Student: The target is the ATP synthase epsilon chain from Hyphomicrobiales: MAELFQFELVSPERQLLSAHVAEVVVPGVEGEFGVLKDHSPLVSTINPGILKVRNDDGGWVEYFVRGGFAEISSGVLSVLAEQAVPVTEISAEQLDLAIRNAEEDLADAKDDNAKQKAEMTLSQLRDVAEALKSA

The starting nanobody is: EVQLVESGGGLVQAGGFLRLSCELRGSTLKAFGIAWFRQAPGKEREFVAGMAIFPEYAEFVKGRFTISRDNAKSTVYLQMSSLKPEDTAIYFCARSERVLGFSKVADQAYWGRGTQVTVSS

Structure prediction before any mutation:
């Protein structure tokens, strides 16, 4: 059975979650990393991507996050996201349009930085679309 | 046809507050972003705040303005507080062609007629 730890997910607009959870998968700047109870302290910048939370009943809840950082201190994982929204609050129409926006940005990219940003965004949005179909 | 109807503008003293509304007619709000822009006399139209998947704010209004939406009423609200004389402008709402990165004037498909906000010192 999963052991629980305190998790906080906050954006400037609202607190999205404050609960005891079994696991959180964080889209860190140096790669995805999983957090379980008793994880070592750390601070990591987060990439745009899917933050996944496993609840005490074994179910998963997913959040689309962009920017900010994750901190593990005193047994608490805090994610302070610049932007965050539950994946279930993104409509299929918004998601389709966002994918088109990223495809247009990729096609219009004039330098490597713009191209890489558009490719990363497109990859992340496609992952969100897959997550919605699997739910 | 798509129409955007702004309301809530007016005259207010510095430090005051106003709540602007943008009602979207002829389309569902759930699918698209709504952005607020403003234009002061002699200046170019500039992004203020917008709401699609995420709320977005210009740096000059961060912490003072809050955007929200009511999908049942197809309306986006801009709550403006701690108003300054520099906030004096015509405020326009617009429906964006985009839901990510929509702060450019060129990203907007439809514009409202604007509502005047005047902040006296």
């Amino acid at each position: 059975m999963a052991e629980l730890f305190q998790f906080e997910l906050v954006s400037p607009e609202r607190q999205l979650l404050s609960a005891h959870v079994a696991e959180v998968v964080v889209p860190g700047v140096e790669g995805e990393f999983g957090v379980l109870k008793d994880h070592s302290p750390l601070v990591s910048t987060i990439n745009p991507g899917i933050l996944k939370v496993r609840n005490d009943d074994g179910g998963w809840v997913e959040y689309f996050v962009r920017g900010g950082f994750a901190e593990i201190s005193s047994g608490v994982l805090s994610v302070l996201a610049e932007q965050a929204v539950p994946v279930t609050e993104i409509s299929a129409e918004q998601l389709d349009l966002a994918i088109r926006n990223a495809e247009e940005d990729l096609a219009d990219a004039k330098d490597d930085n713009a191209k890489q940003k558009a490719e990363m965004t497109l990859s992340q949005l496609r992952d969100v679309a897959e997550a919605l179909k699997s739910a | 046809e798509v129409q955007l109807v702004e309301s809530g503008g007016g005259l207010v003293q510095a430090g005051g507050f106003l709540r602007l509304s943008c009602e979207l007619r002829g389309s569902t709000l759930k699918a698209f972003g709504i952005a607020w822009f403003r234009q002061a006399p002699g200046k170019e139209r500039e992004f203020v705040a917008g709401m699609a998947i995420f709320p977005e704010y210009a740096e000059f209004v961060k912490g003072r303005f809050t955007i929200s939406r009511d999908n049942a009423k197809s309306t986006v609200y801009l709550q403006m507080s701690s108003l300054k004389p520099e906030d004096t402008a015509i405020y326009f709402c617009a429906r964006s062609e985009r839901v990510l990165g929509f702060s450019k004037v060129a990203d907007q498909a439809y514009w409202g007629r604007g509502t005047q906000v005047t902040v006296s010192s």

How does it sit?

Tutor: Numbering each chain sequentially, CDR1 and CDR3 lie along the target helix spanning Glu93 to Asp105, where binder Arg98 forms salt bridges. In CDR2, Ile53 meets target Ile90 and Gln94, while Phe54 rests on target strand residues Phe64, Arg66, Gln83, Ala84 and Val85. All structures and binding effects here are computed and would need confirming by experiment.

Student: Binder Glu56 grazes target Gln83. Would dropping Glu56Asp mean missing a better binder?

Tutor: No, predicted binding is about the same. The shorter acid also just brushes Gln83, so its length seems unimportant. The starting design remains the incumbent.

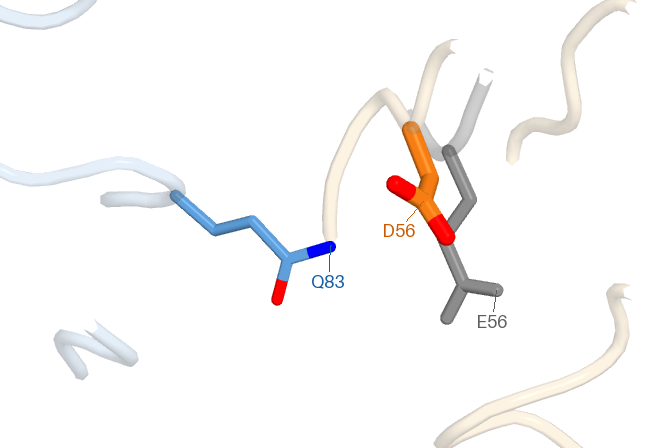
Glu56Asp beside target Gln83, with the old side chain gray, the new one orange and target residues blue. Here and below, any dashes link polar atoms that lie close in one sampled model; the description keeps to bonds found in a majority of the models.

Student: Binder Ala52 skims target Gln94, while Val99 contacts target Leu97 and Ala98 and bonds through its backbone to Asn101. Is Ala52Gly+Val99Thr tighter or looser?

Tutor: Much tighter in the predictions, so it becomes the incumbent. Thr99 lies against target Gln94 and Leu97 and hydrogen-bonds to the Gln94 backbone, while Gly52 still skims Gln94. The backbones of binder Lys30 and Phe32 now bond to target Ser91 and Gln94, respectively. The hydroxyl may anchor the helix while glycine makes room, but this mutant cannot separate their contributions.

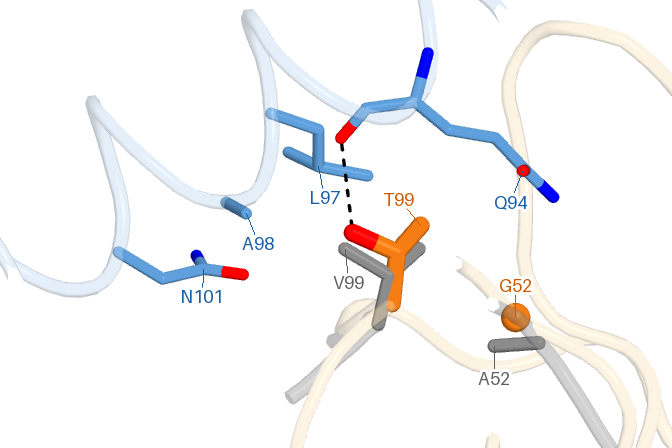
Ala52Gly+Val99Thr with target Gln94, Leu97, Ala98 and Asn101.

Student: How does Gly52Thr change binding, at that light contact with target Gln94?

Tutor: It sharply erodes predicted binding, and no reliable pose emerges. A branched side chain may not fit so near the helix.

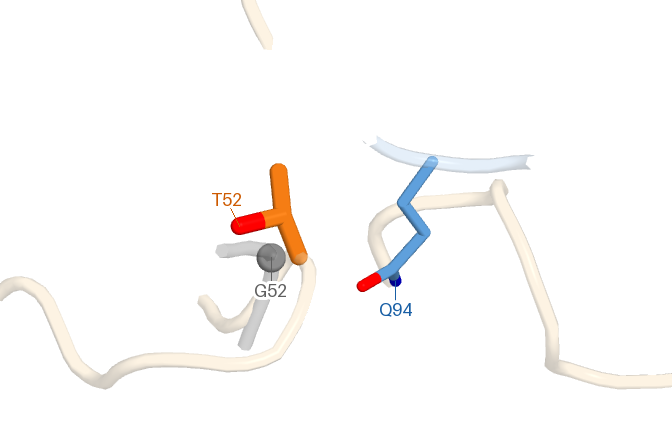
Gly52Thr overlaid on the incumbent's pose, beside target Gln94.

Student: Gly52Asp+Glu97Phe also replaces binder Glu97, which brushes target Leu97 and Asn101. Would I miss anything by dropping it?

Tutor: No, computed binding falls steeply. Its placement is uncertain, and either substitution could be responsible.

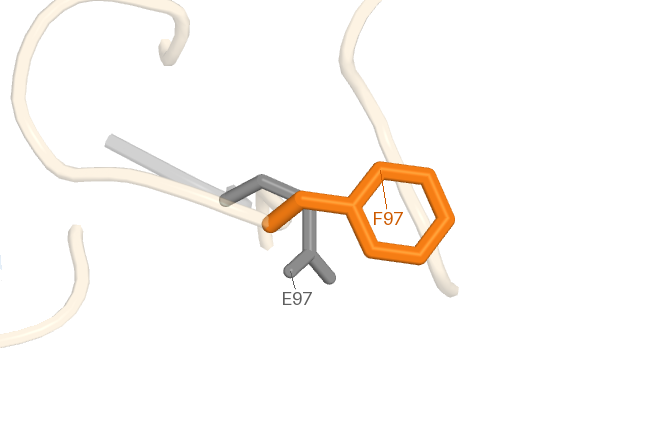
Glu97Phe from the double mutant, overlaid on the incumbent's pose.

Student: Gly33 in CDR1 scarcely meets target Gln94. Is Gly33Leu tighter or looser than the incumbent?

Tutor: Far looser, by prediction, with no dependable pose. Leucine may crowd the interface or distort a loop that needs glycine.

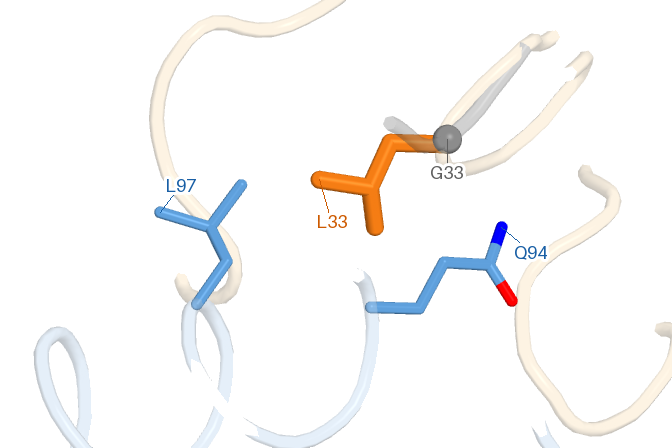
Gly33Leu overlaid on the incumbent's pose, with target Gln94 and Leu97.

Student: Back at binder Gly52, beside target Gln94, what does Gly52Tyr do?

Tutor: It greatly weakens modelled binding, again without a trustworthy pose. Threonine, aspartate and tyrosine differ chemically but all add bulk, which suggests limited space.

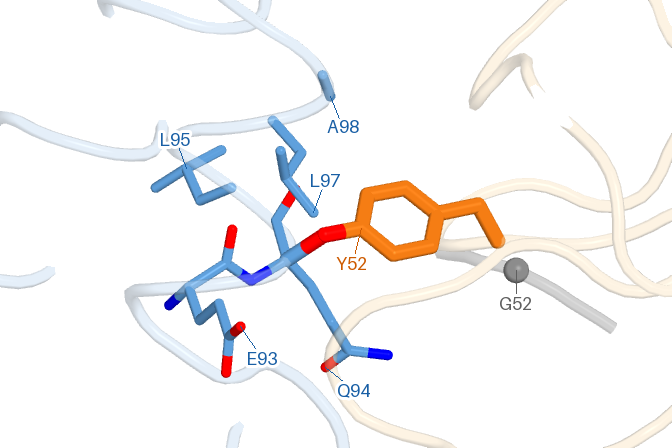
Gly52Tyr with target Glu93, Gln94, Leu95, Leu97 and Ala98.

Student: Leu100 in CDR3 leans on target Arg66. Should I keep Leu100Asp on the panel?

Tutor: No, expected binding is far weaker. Aspartate finds no lasting contact, despite the nearby positive charge, and binder Thr99 loses its hydrogen bond. Leucine's nonpolar reach probably matters more than a possible charge pair.

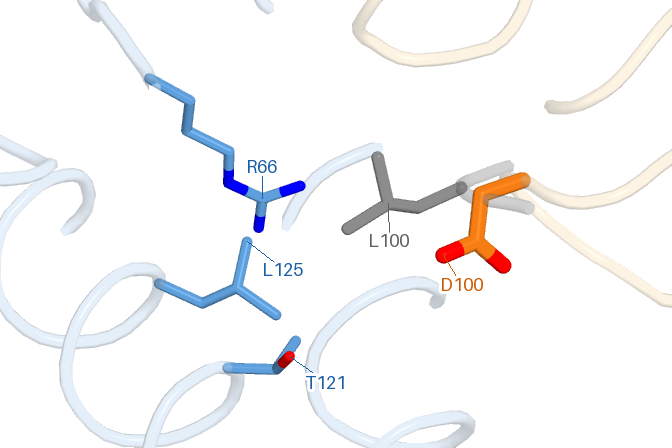
Leu100Asp with target Arg66, Thr121 and Leu125.

Student: Binder Phe32 touches target Leu97 besides bonding to Gln94, and binder Arg98 meets target Asn101 and pairs with Asp105. Is Phe32Leu+Arg98Tyr tighter or looser?

Tutor: Much looser as computed, with no settled placement. Losing the ring at 32, the charge at 98, or both could explain it.

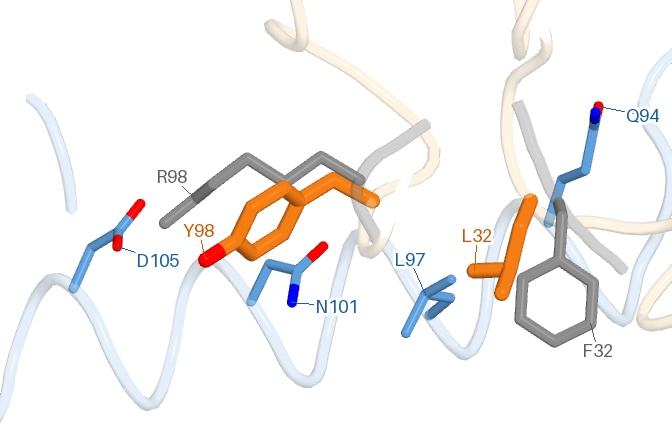
Phe32Leu+Arg98Tyr overlaid on the incumbent's pose, with target Gln94, Leu97, Asn101 and Asp105.

Student: What does Arg98Ser alone do, opposite target Asn101 and Asp105?

Tutor: It severely erodes predicted binding and leaves the pose uncertain. Neither serine nor tyrosine can form the salt bridge to Asp105, so a long, positive side chain seems important.

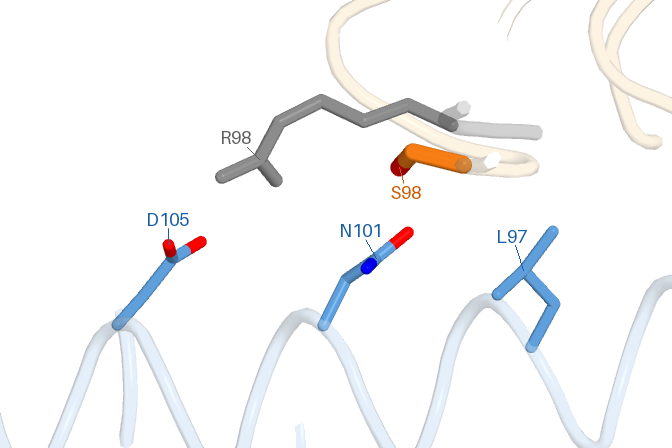
Arg98Ser overlaid on the incumbent's pose, with target Leu97, Asn101 and Asp105.

Student: Pro55 in CDR2 rests against target Glu13. Would dropping Pro55Thr mean missing a better binder?

Tutor: Yes, it is predicted to bind better and becomes the incumbent. Thr55 hardly reaches Glu13, but binder Lys30 gains contact with target Glu93. Removing proline's backbone constraint may let the loop settle, though the local contacts don't explain the gain.

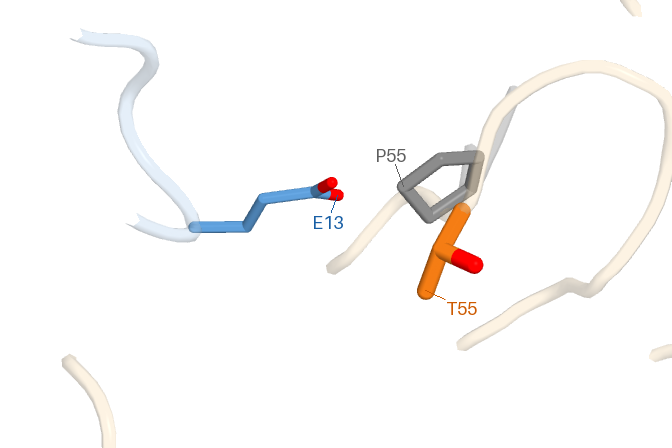
Pro55Thr beside target Glu13.

Student: Binder Tyr57 also lies against target Glu13. Is Tyr57Arg tighter or looser?

Tutor: Neither; computed affinity is similar, so the incumbent stays. Arginine forms a salt bridge with Glu13 and bonds to the backbone of target Pro12, but binder Lys30 and Leu100 lose their hold on target Glu93 and Arg66, respectively. Gains and losses may cancel.

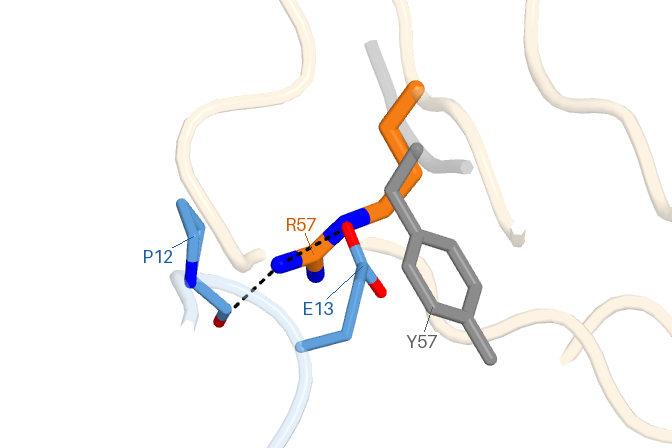
Tyr57Arg with target Pro12 and Glu13.

Student: Binder Glu97 now bonds through its backbone to target Asn101. How does Glu97Asp change binding?

Tutor: It leaves predicted binding about as is and isn't carried forward. The bond persists, presumably because it doesn't depend on side-chain length.

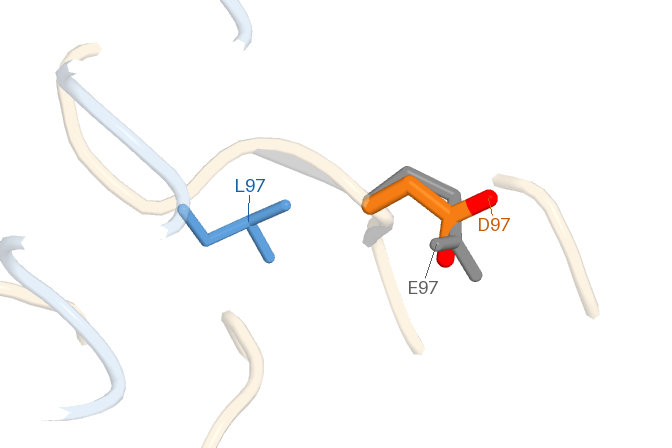
Binder Glu97Asp beside target Leu97.

Student: Binder Ile53 nestles among target Phe64, Ile90, Gln94 and Leu95. Is Ile53Pro worth keeping?

Tutor: No, modelled binding declines. Proline touches target Gln94, Leu95 and Ala98 but gives up Phe64 and Ile90, and binder Phe54 trades target Gln83 and Ala84 for Leu125 and Val128. Isoleucine probably fills this largely hydrophobic patch better.

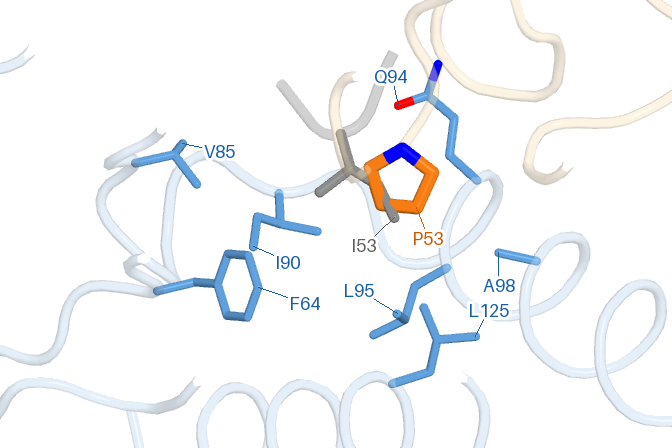
Ile53Pro with target Phe64, Val85, Ile90, Gln94, Leu95, Ala98 and Leu125.

Student: Leu29 in CDR1 has no consistent target contact. Is Leu29Val tighter or looser?

Tutor: Tighter by prediction, making it the incumbent. Valine only grazes target Gln94, while binder Ala31 regains a contact with target Glu93. The benefit may be indirect, through the loop's shape.

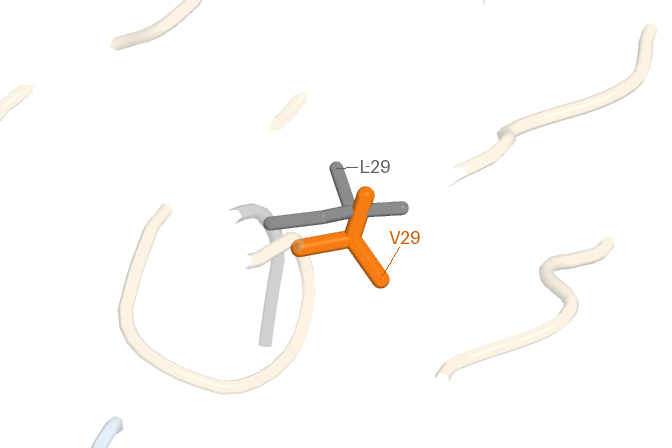
Leu29Val in the binder.

Student: Binder Leu100 now touches target Arg66 and Leu125. What does Leu100Ile do?

Tutor: It greatly reduces expected binding. Isoleucine instead meets target Ala98, Asn101 and Ala102, and CDR1 loses contacts with target Ser91 and Glu93. Branching nearer the backbone may redirect the side chain, so hydrophobicity alone seems insufficient.

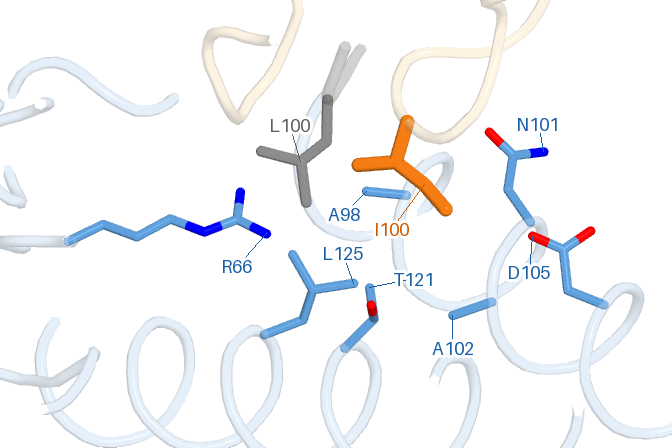
Leu100Ile with target residues including Arg66, Ala98, Asn101, Ala102 and Leu125.

Student: Binder Thr99 contacts target Gln94 and Leu97 and bonds to the Gln94 backbone. Would dropping the reversion Thr99Val cost me a better binder?

Tutor: No, predicted binding is far weaker. Valine touches target Gln94 and Ala98 without that bond, and binder Lys30 loses its links to target Ser91 and Glu93. Since valine and threonine are similar in shape, this single substitution points to the hydroxyl.

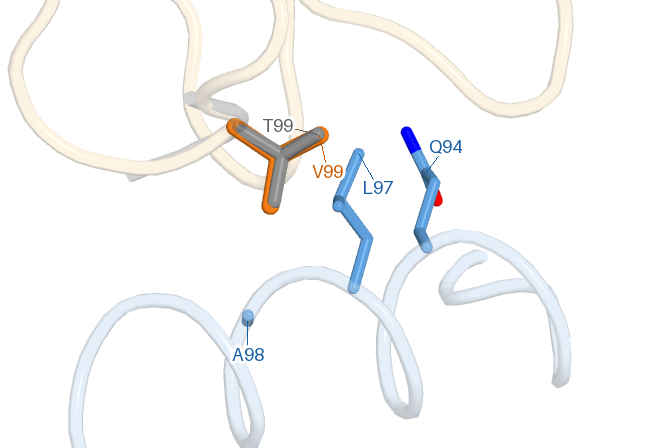
Thr99Val with target Gln94, Leu97 and Ala98.

Student: Binder Phe54 still covers target Phe64, Arg66 and Gln83 through Val85. Is Phe54Ser tighter or looser?

Tutor: Far looser, as modelled. Serine holds no stable contact and the nanobody shifts, suggesting that the ring anchors it on the strands.

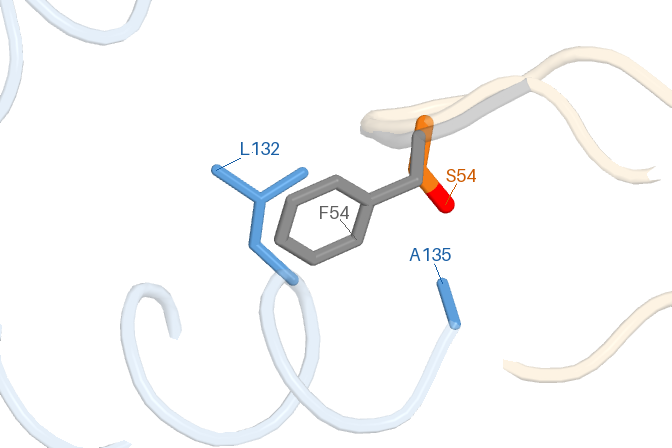
Phe54Ser with the incumbent overlaid on the new pose, near target Leu132 and Ala135.

Student: Which design comes out best overall?

Tutor: Leu29Val+Ala52Gly+Pro55Thr+Val99Thr, which has a confidently modelled interface and is predicted to bind far better than the start: EVQLVESGGGLVQAGGFLRLSCELRGSTVKAFGIAWFRQAPGKEREFVAGMGIFTEYAEFVKGRFTISRDNAKSTVYLQMSSLKPEDTAIYFCARSERTLGFSKVADQAYWGRGTQVTVSS

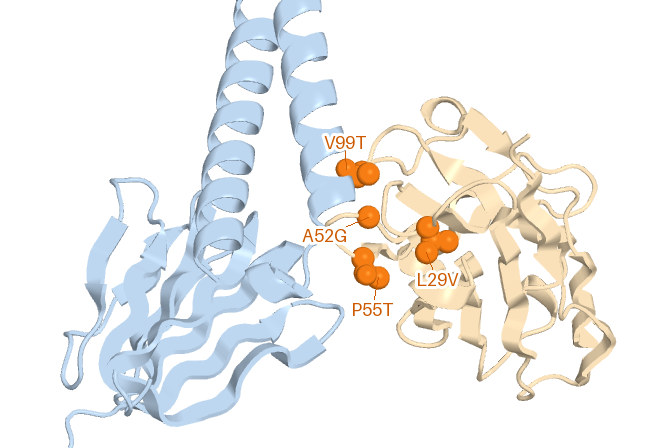
The final complex, with the target pale blue, the binder pale orange and side chains that differ from the start as orange spheres.

Student: What does this target want from a binder?

Tutor: The predictions favor well-fitted hydrophobic side chains on the binder: Ile53 between helix and strands, aromatic Phe54 on the strands, and Leu100 against target Arg66 and Leu125. Along the helix, they favor Thr99's hydroxyl bonding to the target Gln94 backbone, and positive Arg98 and Lys30 pairing with target Asp105 and Glu93. Binder Val29 and Thr55 seem to help indirectly, while positions 56, 57 and 97 tolerate the single substitutions tried.

They argue against bulk at binder Gly33 and Gly52, proline at 53, serine at 54, losing the charge at 98 or the hydroxyl at 99, and aspartate or even isoleucine at 100.